The surface covered by this antibody Fv spans a helix, neighboring strands and the N-terminal loop of the bacterial small ribosomal subunit protein bS6. Every structure and binding effect described here is a computed estimate, plausible perhaps, but not measured.

Target sequence: MAGQNPARGGGILNKYEVVFIVRPDASEETIGQAAEKAQEQVTRNGGIILGLENWGKKKLAYELQRFSEGTYFKMDIEGPGDIVDKLARHFSLSEEVIRHQTIKPVEKKSAAP

Starting design: VH: QVQLKESGPGLVAPSQSLSITCTVSGFSLTDYAVNWVRQPPGKGLEWLGMILGSGSAKYNSALKSRLSISKDNSKSQVFLKMNSLHTDDTARYYCARSYSNALDYWGQGTTLTVSS VL: DIQMTQSPASLSASVGETVTITCRASGNIYRLLAWYQQKQGKSPQLLVYYASRLADGVPSRFSGSGSGTQYSLKINSLQPEDFGSYYCQHDVKVPWTFGGGTKLEIK

The predicted pose of the binder on its target:
């Protein structure tokens, strides 16, 4: 590890929704570790975890084709823009993660004081 | 050196509103989230909510209807507002910075007493 | 919302002893758990984050462990300055709920 705090005055922070799917035959331990590793990528790269939901085992559904099922996680984060590429690289190297997608949702503003 | 300091009214009557200001130094509010936590006398800690670097606020669902968190990045100030106060809202109120989700720097806290 | 059950509520121990404080979450928190120390009259201070990582300046006699729903804070070779209250907190999703606390008294 670089041994540094998140960069001060770093890039603009954005909210992201990260969905990743763990293969259906993974052990409970492997499923949990996949979520832990994904969270670690966020926090090590200047992000903050806002939520992590385990949606359980679900059938895959894509507009182009269906494949199989897997354990779905939805992770809500805030982080610098380069976190999207870093997460994608992490997931592509993860044998237990069979699909992932990161989207930038429409930003909801805080109530004015 | 990272510092946070709360200032508030001290004593407020029931049904009125609370406004507490957290003034920060040593970091930018655009880079870090700031959280609000309270502690009733002799009791434990309760997370109230936070405002993210982006300006988005998140709230404890039990209190969400009464809470508003906002900030002024240029003044390095975070604001907590709470409506419809009850005597149960008597507590010490802290602001704290998030690092790796954990709360790494805390203010000294300011005491709010809600009493008729 | 995820609830944190912390035990024991209070604990007495002698200098030099080893003590363990536990937290149980009502759901998997994926090691997003922090421990705080609060000395009487003072603000809380971060001890451990990510279940097992020591915050800067925290003595190595403190250690955190756990996974899933079960987590522990261990204090080896207890020192007089370690008395006070200890709180766990999950931060996997809002609200970031605290445990009920453990008051550690030195015999």
């Amino acid at each position: 590890m670089a041994g540094q705090n998140p960069a001060r005055g770093g890039g603009i922070l954005n909210k992201y929704e990260v969905v990743f799917i763990v293969r259906p035959d993974a052990s409970e331990e492997t499923i949990g570790q996949a979520a832990e590793k994904a969270q670690e990528q966020v926090t090590r790269n200047g992000g903050i975890i806002l939520g992590l939901e385990n949606w359980g085992k679900k059938k895959l559904a894509y507009e182009l084709q269906r494949f199989s099922e897997g354990t779905y996680f939805k992770m809500d984060i805030e982080g610098p823009g380069d976190i999207v590429d870093k997460l994608a690289r992490h997931f592509s190297l993860s044998e237990e993660v069979i699909r992932h997608q990161t989207i930038k949702p429409v930003e909801k503003k805080s109530a004015a004081p | 050196q990272v510092q946070l300091k709360e200032s508030g009214p001290g004593l407020v009557a029931p049904s009125q509103s609370l406004s507490i200001t957290c003034t920060v130094s040593g970091f930018s509010l655009t880079d870090y989230a700031v959280n609000w936590v309270r502690q009733p006398p002799g009791k434990g800690l309760e997370w109230l909510g936070m405002i993210l670097g982006s300006g988005s606020a998140k709230y404890n669902s039990a209190l969400k209807s009464r809470l508003s968190i906002s900030k002024d990045n240029s003044k390095s100030q975070v604001f907590l507002k709470m409506n419809s106060l009850h005597t149960d809202d008597t507590a010490r109120y802290y602001c704290a910075r998030s690092y790796s989700n954990a709360l790494d720097y805390w203010g000294q806290g300011t005491t709010l007493t809600v009493s008729s | 919302d995820i609830q944190m059950t912390q035990s024991p509520a209070s604990l007495s121990a002698s200098v030099g002893e080893t003590v363990t404080i536990t937290c149980r979450a009502s759901g998997n928190i994926y090691r997003l758990l922090a421990w705080y120390q609060q000395k009487q009259g003072k603000s809380p201070q971060l001890l451990v984050y990510y279940a097992s990582r020591l915050a800067d300046g925290v003595p190595s006699r403190f250690s955190g462990s756990g996974s899933g729903t079960q987590y522990s804070l261990k204090i080896n070779s207890l020192q007089p300055e370690d008395f006070g209250s200890y709180y766990c907190q999950h931060d996997v999703k809002v609200p970031w709920t605290f445990g009920g606390g453990t008051k550690l008294e030195i015999k």

Binder residues are marked VH or VL, and numbering runs sequentially along each chain rather than following an antibody scheme. The starting design serves as the current lead at the outset.

## VL position 93

Is K to Q at VL position 93 predicted to give a better, worse or equivalent binder?

An equivalent one. In CDR-L3, VL K93 rests against target G51, while glutamine only grazes target L50, G51 and L52. Neither the charge nor that packing seems essential, and the mutation is not kept.

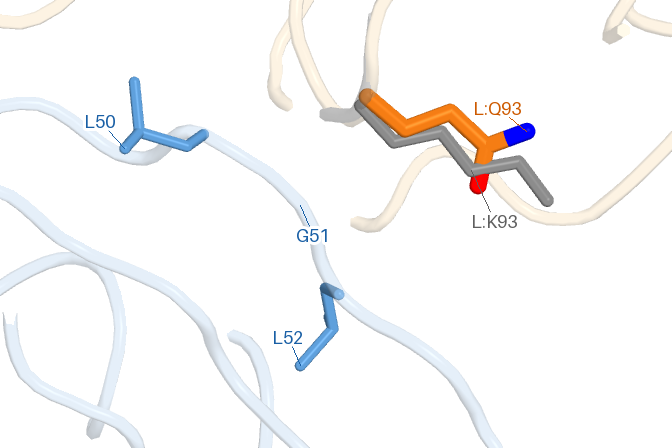
K to Q at VL position 93 beside target L50, G51 and L52, with the old side chain gray, the new one orange and target residues blue. Dashes in these pictures mark polar contacts in a single prediction; the discussion ignores those that don't recur across predictions.

## VH position 101 and VL position 30

What word describes the predicted effect on binding of N to W at VH position 101 with Y to R at VL position 30?

Decline, and a steep one. In the current lead, VH N101 hydrogen-bonds to the backbone of target I49. VL Y30 lies against target G32, A35, L52 and F73 and hydrogen-bonds to Q39 and N54. The variant cannot be placed reliably on the target, and either mutation could be responsible.

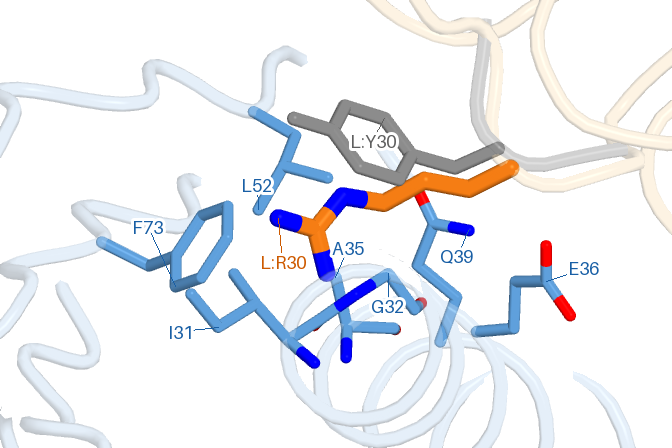
Y to R at VL position 30, overlaid on the earlier pose, near target G32, A35, Q39, L52 and F73.

## VH position 54

Would S to N at VH position 54 be expected to raise or lower binding?

Lower it, most likely by a lot. VH S54 in CDR-H2 hydrogen-bonds to target E78, whereas the variant has no dependable pose. Asparagine can also donate hydrogen bonds, so the site may need serine's compact shape.

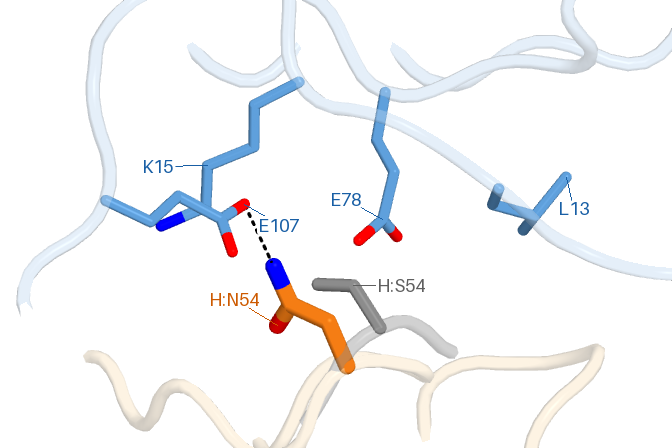
S to N at VH position 54, with target L13, K15 and E78.

## VH position 54 and VL position 53

Does S to N at VH position 54 with R to Y at VL position 53 model as better, worse or equivalent?

Far worse. Besides changing the serine that bonds to target E78, this removes a CDR-L2 salt bridge to target E40, and no clear binding arrangement emerges. Since the asparagine is already damaging alone, the tyrosine's effect is unknown.

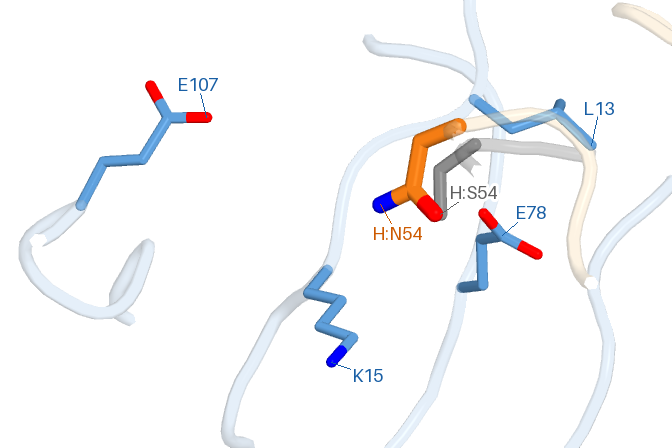
S to N at VH position 54 in the paired variant, near target K15 and E78.

## VL positions 32 and 92

What is the expected binding consequence of L to Q at VL position 32 with V to F at VL position 92?

Decline, by a wide margin. VL L32 contacts target Q39 and I49, while VL V92 sits against target L52 and pairs with its backbone. The variant's placement is uncertain. Added polarity at the first site or crowding at the second might be the cause.

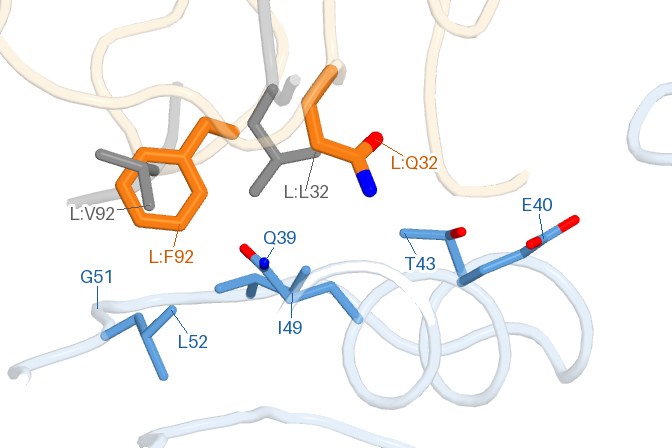
L to Q at VL position 32 and V to F at VL position 92, with target Q39, I49 and L52.

## VH position 31

Should D to E at VH position 31 raise or lower predicted binding?

Neither; it stays about level, and the current lead stands. VH D31 in CDR-H1 meets target R8 and G9, while the longer glutamate only skims that loop. Elsewhere, VH N101 gains contact with target I48. Keeping the acidic group may make the swap tolerable.

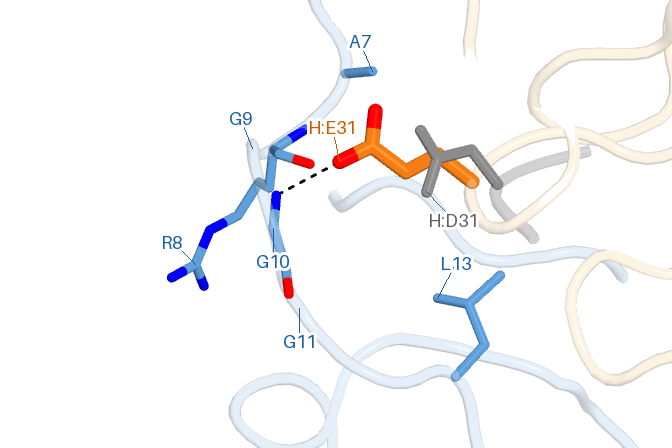
D to E at VH position 31, along target A7 through G11 and L13.

## VH position 52

Is the binder with L to F at VH position 52 computed to be better, worse or equivalent?

Much worse. VH L52 in CDR-H2 nestles against target L50 and E78, and phenylalanine leaves the pose unresolved. Both side chains are hydrophobic, which suggests that the ring's size or shape is the trouble.

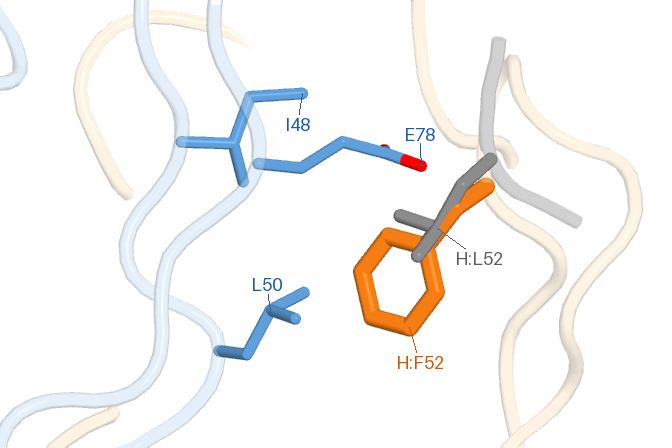
L to F at VH position 52, facing target I48, L50 and E78.

## VL position 94

Which word sums up the predicted binding effect of V to L at VL position 94?

None, so valine stays. VL V94 shares a backbone hydrogen bond with target L50, which leucine merely brushes. VL K93 also loses contact with target G51, but VL Y50 gains contact with target E40, perhaps offsetting the losses.

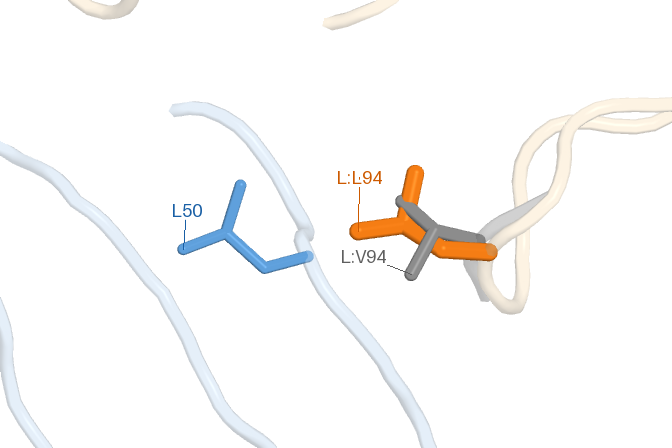
V to L at VL position 94, next to target L50.

## VH position 31 again

Relative to the current lead, would D to Y at VH position 31 raise or lower binding?

It is predicted to lower it sharply. Aspartate lies against target R8 and G9, but tyrosine yields no trustworthy pose. As glutamate is tolerated, this position may need a negative charge or lack room for a ring.

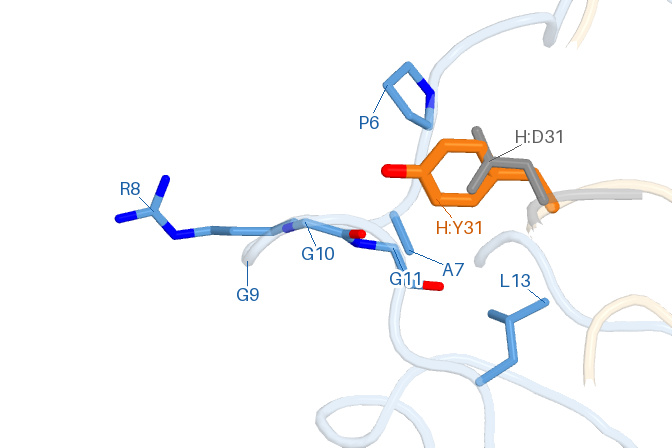
D to Y at VH position 31, beside target P6 through G11 and L13.

## VL position 92

How does V to T at VL position 92 fare in prediction: better, worse or equivalent?

Better, and it becomes the current lead. Valine's packing and backbone bond with target L52 give way to a hydrogen bond with target Q39. Threonine keeps the small branched shape and adds a hydroxyl, which plausibly suits that glutamine's amide.

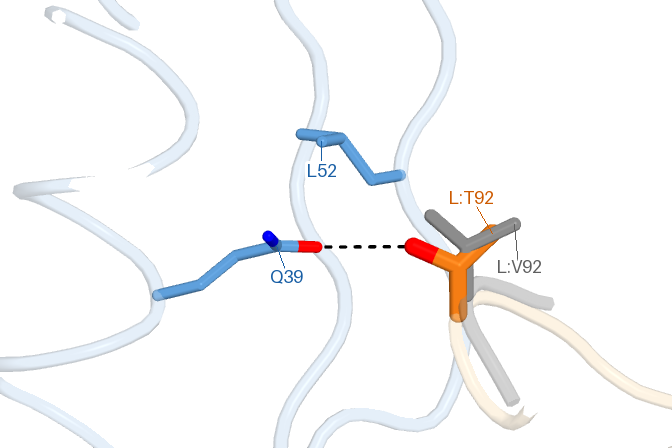
V to T at VL position 92, with target Q39 and L52.

## VH position 100

What verdict captures the modelled binding effect of S to L at VH position 100?

Improvement, and the mutation is carried forward. This CDR-H3 serine touches target T43 and hydrogen-bonds to its backbone. Leucine gives up the bond but lies against both target M1 and T43. VH M50 also gains contact with target I48, and VH N101 with target T43. Broader packing appears to outweigh the lost bond.

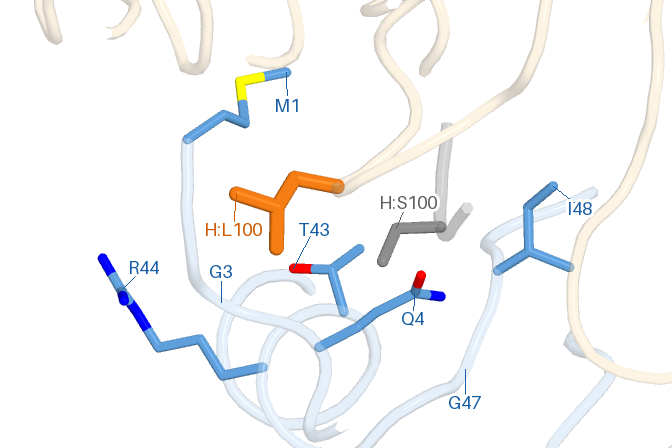
S to L at VH position 100, among target M1, T43, R44 and I48.

## VH position 99

Is Y to I at VH position 99 expected to raise or lower binding?

Lower it, most likely severely. VH Y99 in CDR-H3 leans on target M1, and the isoleucine variant finds no convincing position on the target. Aromatic rings often pair well with methionine, and a shorter branched side chain may be a poor substitute.

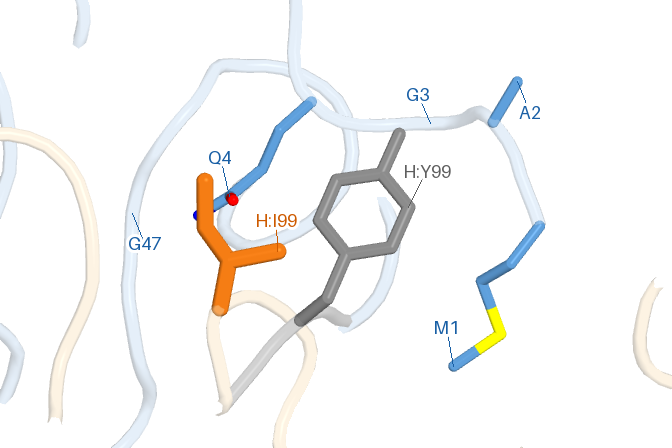
Y to I at VH position 99, overlaid on the earlier pose, near target M1 through Q4 and G47.

## VL positions 32 and 91

Do L to M at VL position 32 and D to S at VL position 91 together predict a better, worse or equivalent binder?

A better one, and both join the current lead. Methionine keeps leucine's contact with target Q39 but drops that with I49. VL position 91 only grazes target I49 before and after. Nearby, VL T92 recovers the backbone bond to target L52. A more flexible side chain or the removal of a charge may let the loops settle, but neither mutation is tested alone.

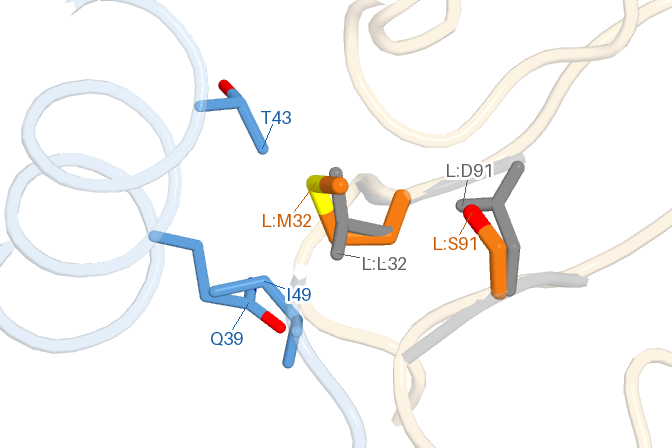
L to M at VL position 32 and D to S at VL position 91, with target Q39, T43 and I49.

## VH position 30 and VL position 30

What is the predicted binding consequence of T to L at VH position 30 with Y to H at VL position 30?

Decline. VH position 30 hardly reaches target L13 with either side chain. In CDR-L1, histidine retains contact with target A35 and L52 and the backbone bond to Q39, but loses G32, F73 and the hydrogen bond to N54. The smaller ring is a plausible cause, though the pairing leaves that unproven.

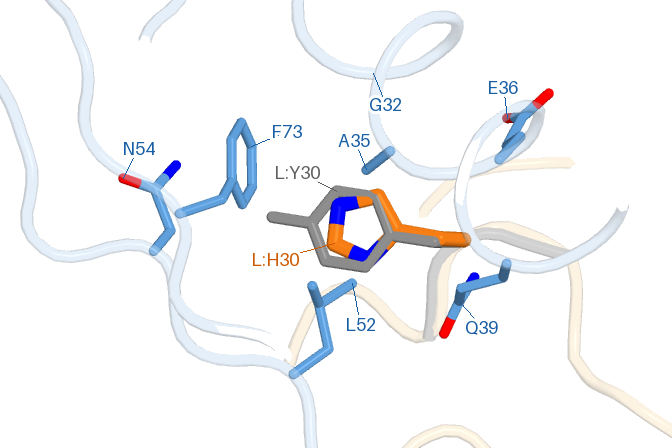
Y to H at VL position 30, among target G32, A35, L52, N54 and F73.

## VH position 101 and VL position 55

Would N to I at VH position 101 with A to Y at VL position 55 be expected to raise or lower binding?

Lower it, most likely a great deal. Isoleucine still touches target T43 but loses asparagine's packing and hydrogen bond with target I49. VL A55 faintly contacts target M1, while tyrosine has no consistent partner. VL V94 gains packing against target L50, but VH M50, L52 and G53 lose contacts with target I48, L50 and E78, respectively. Losing a polar anchor may shift VH, although the two mutations cannot be separated.

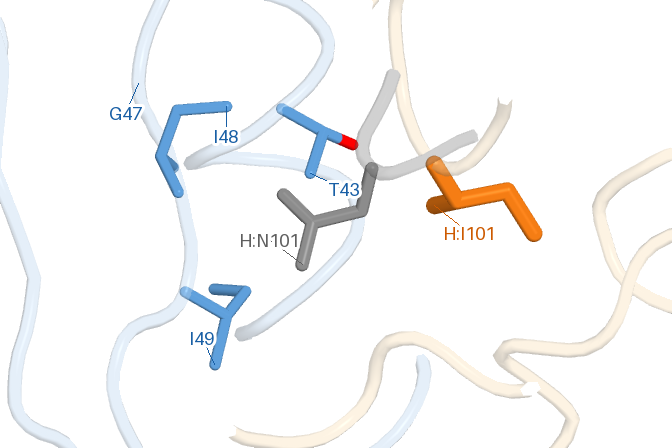
N to I at VH position 101, beside target T43, G47, I48 and I49.

## The resulting design

The best design combines S to L at VH position 100 with three VL mutations: L to M at position 32, D to S at position 91 and V to T at position 92. It is predicted to bind far better than the start, with a confidently modelled interface.

Final design: VH: QVQLKESGPGLVAPSQSLSITCTVSGFSLTDYAVNWVRQPPGKGLEWLGMILGSGSAKYNSALKSRLSISKDNSKSQVFLKMNSLHTDDTARYYCARSYLNALDYWGQGTTLTVSS VL: DIQMTQSPASLSASVGETVTITCRASGNIYRMLAWYQQKQGKSPQLLVYYASRLADGVPSRFSGSGSGTQYSLKINSLQPEDFGSYYCQHSTKVPWTFGGGTKLEIK

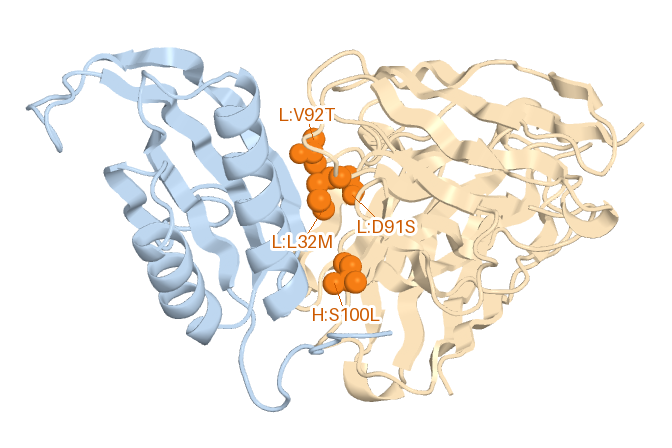
The whole final complex, with the target pale blue, the binder pale orange and side chains that differ from the start as orange spheres.

What does this target want from a binder?

Along the target's strands, the predictions favor leucine at VH 52 against I48 and L50, a small hydroxyl at VH 54 for E78, and probably an amide at VH 101 for the I49 backbone. VL positions 92 and 94 add backbone bonds to target L52 and L50. Tyrosine appears to suit both VL 30, which bridges helix and strands, and VH 99, beside target M1.

At the helix, they favor threonine at VL 92 for target Q39, leucine at VH 100 against target T43, and methionine at VL 32 together with serine at VL 91.

Modest swaps at VH 31, VL 93 and VL 94 make little predicted difference. The changes to avoid are aromatic bulk at VH 31 or 52, asparagine at VH 54 and isoleucine at VH 99. Replacing VL Y30 or VH N101 also looks risky, though that evidence comes only from paired mutations.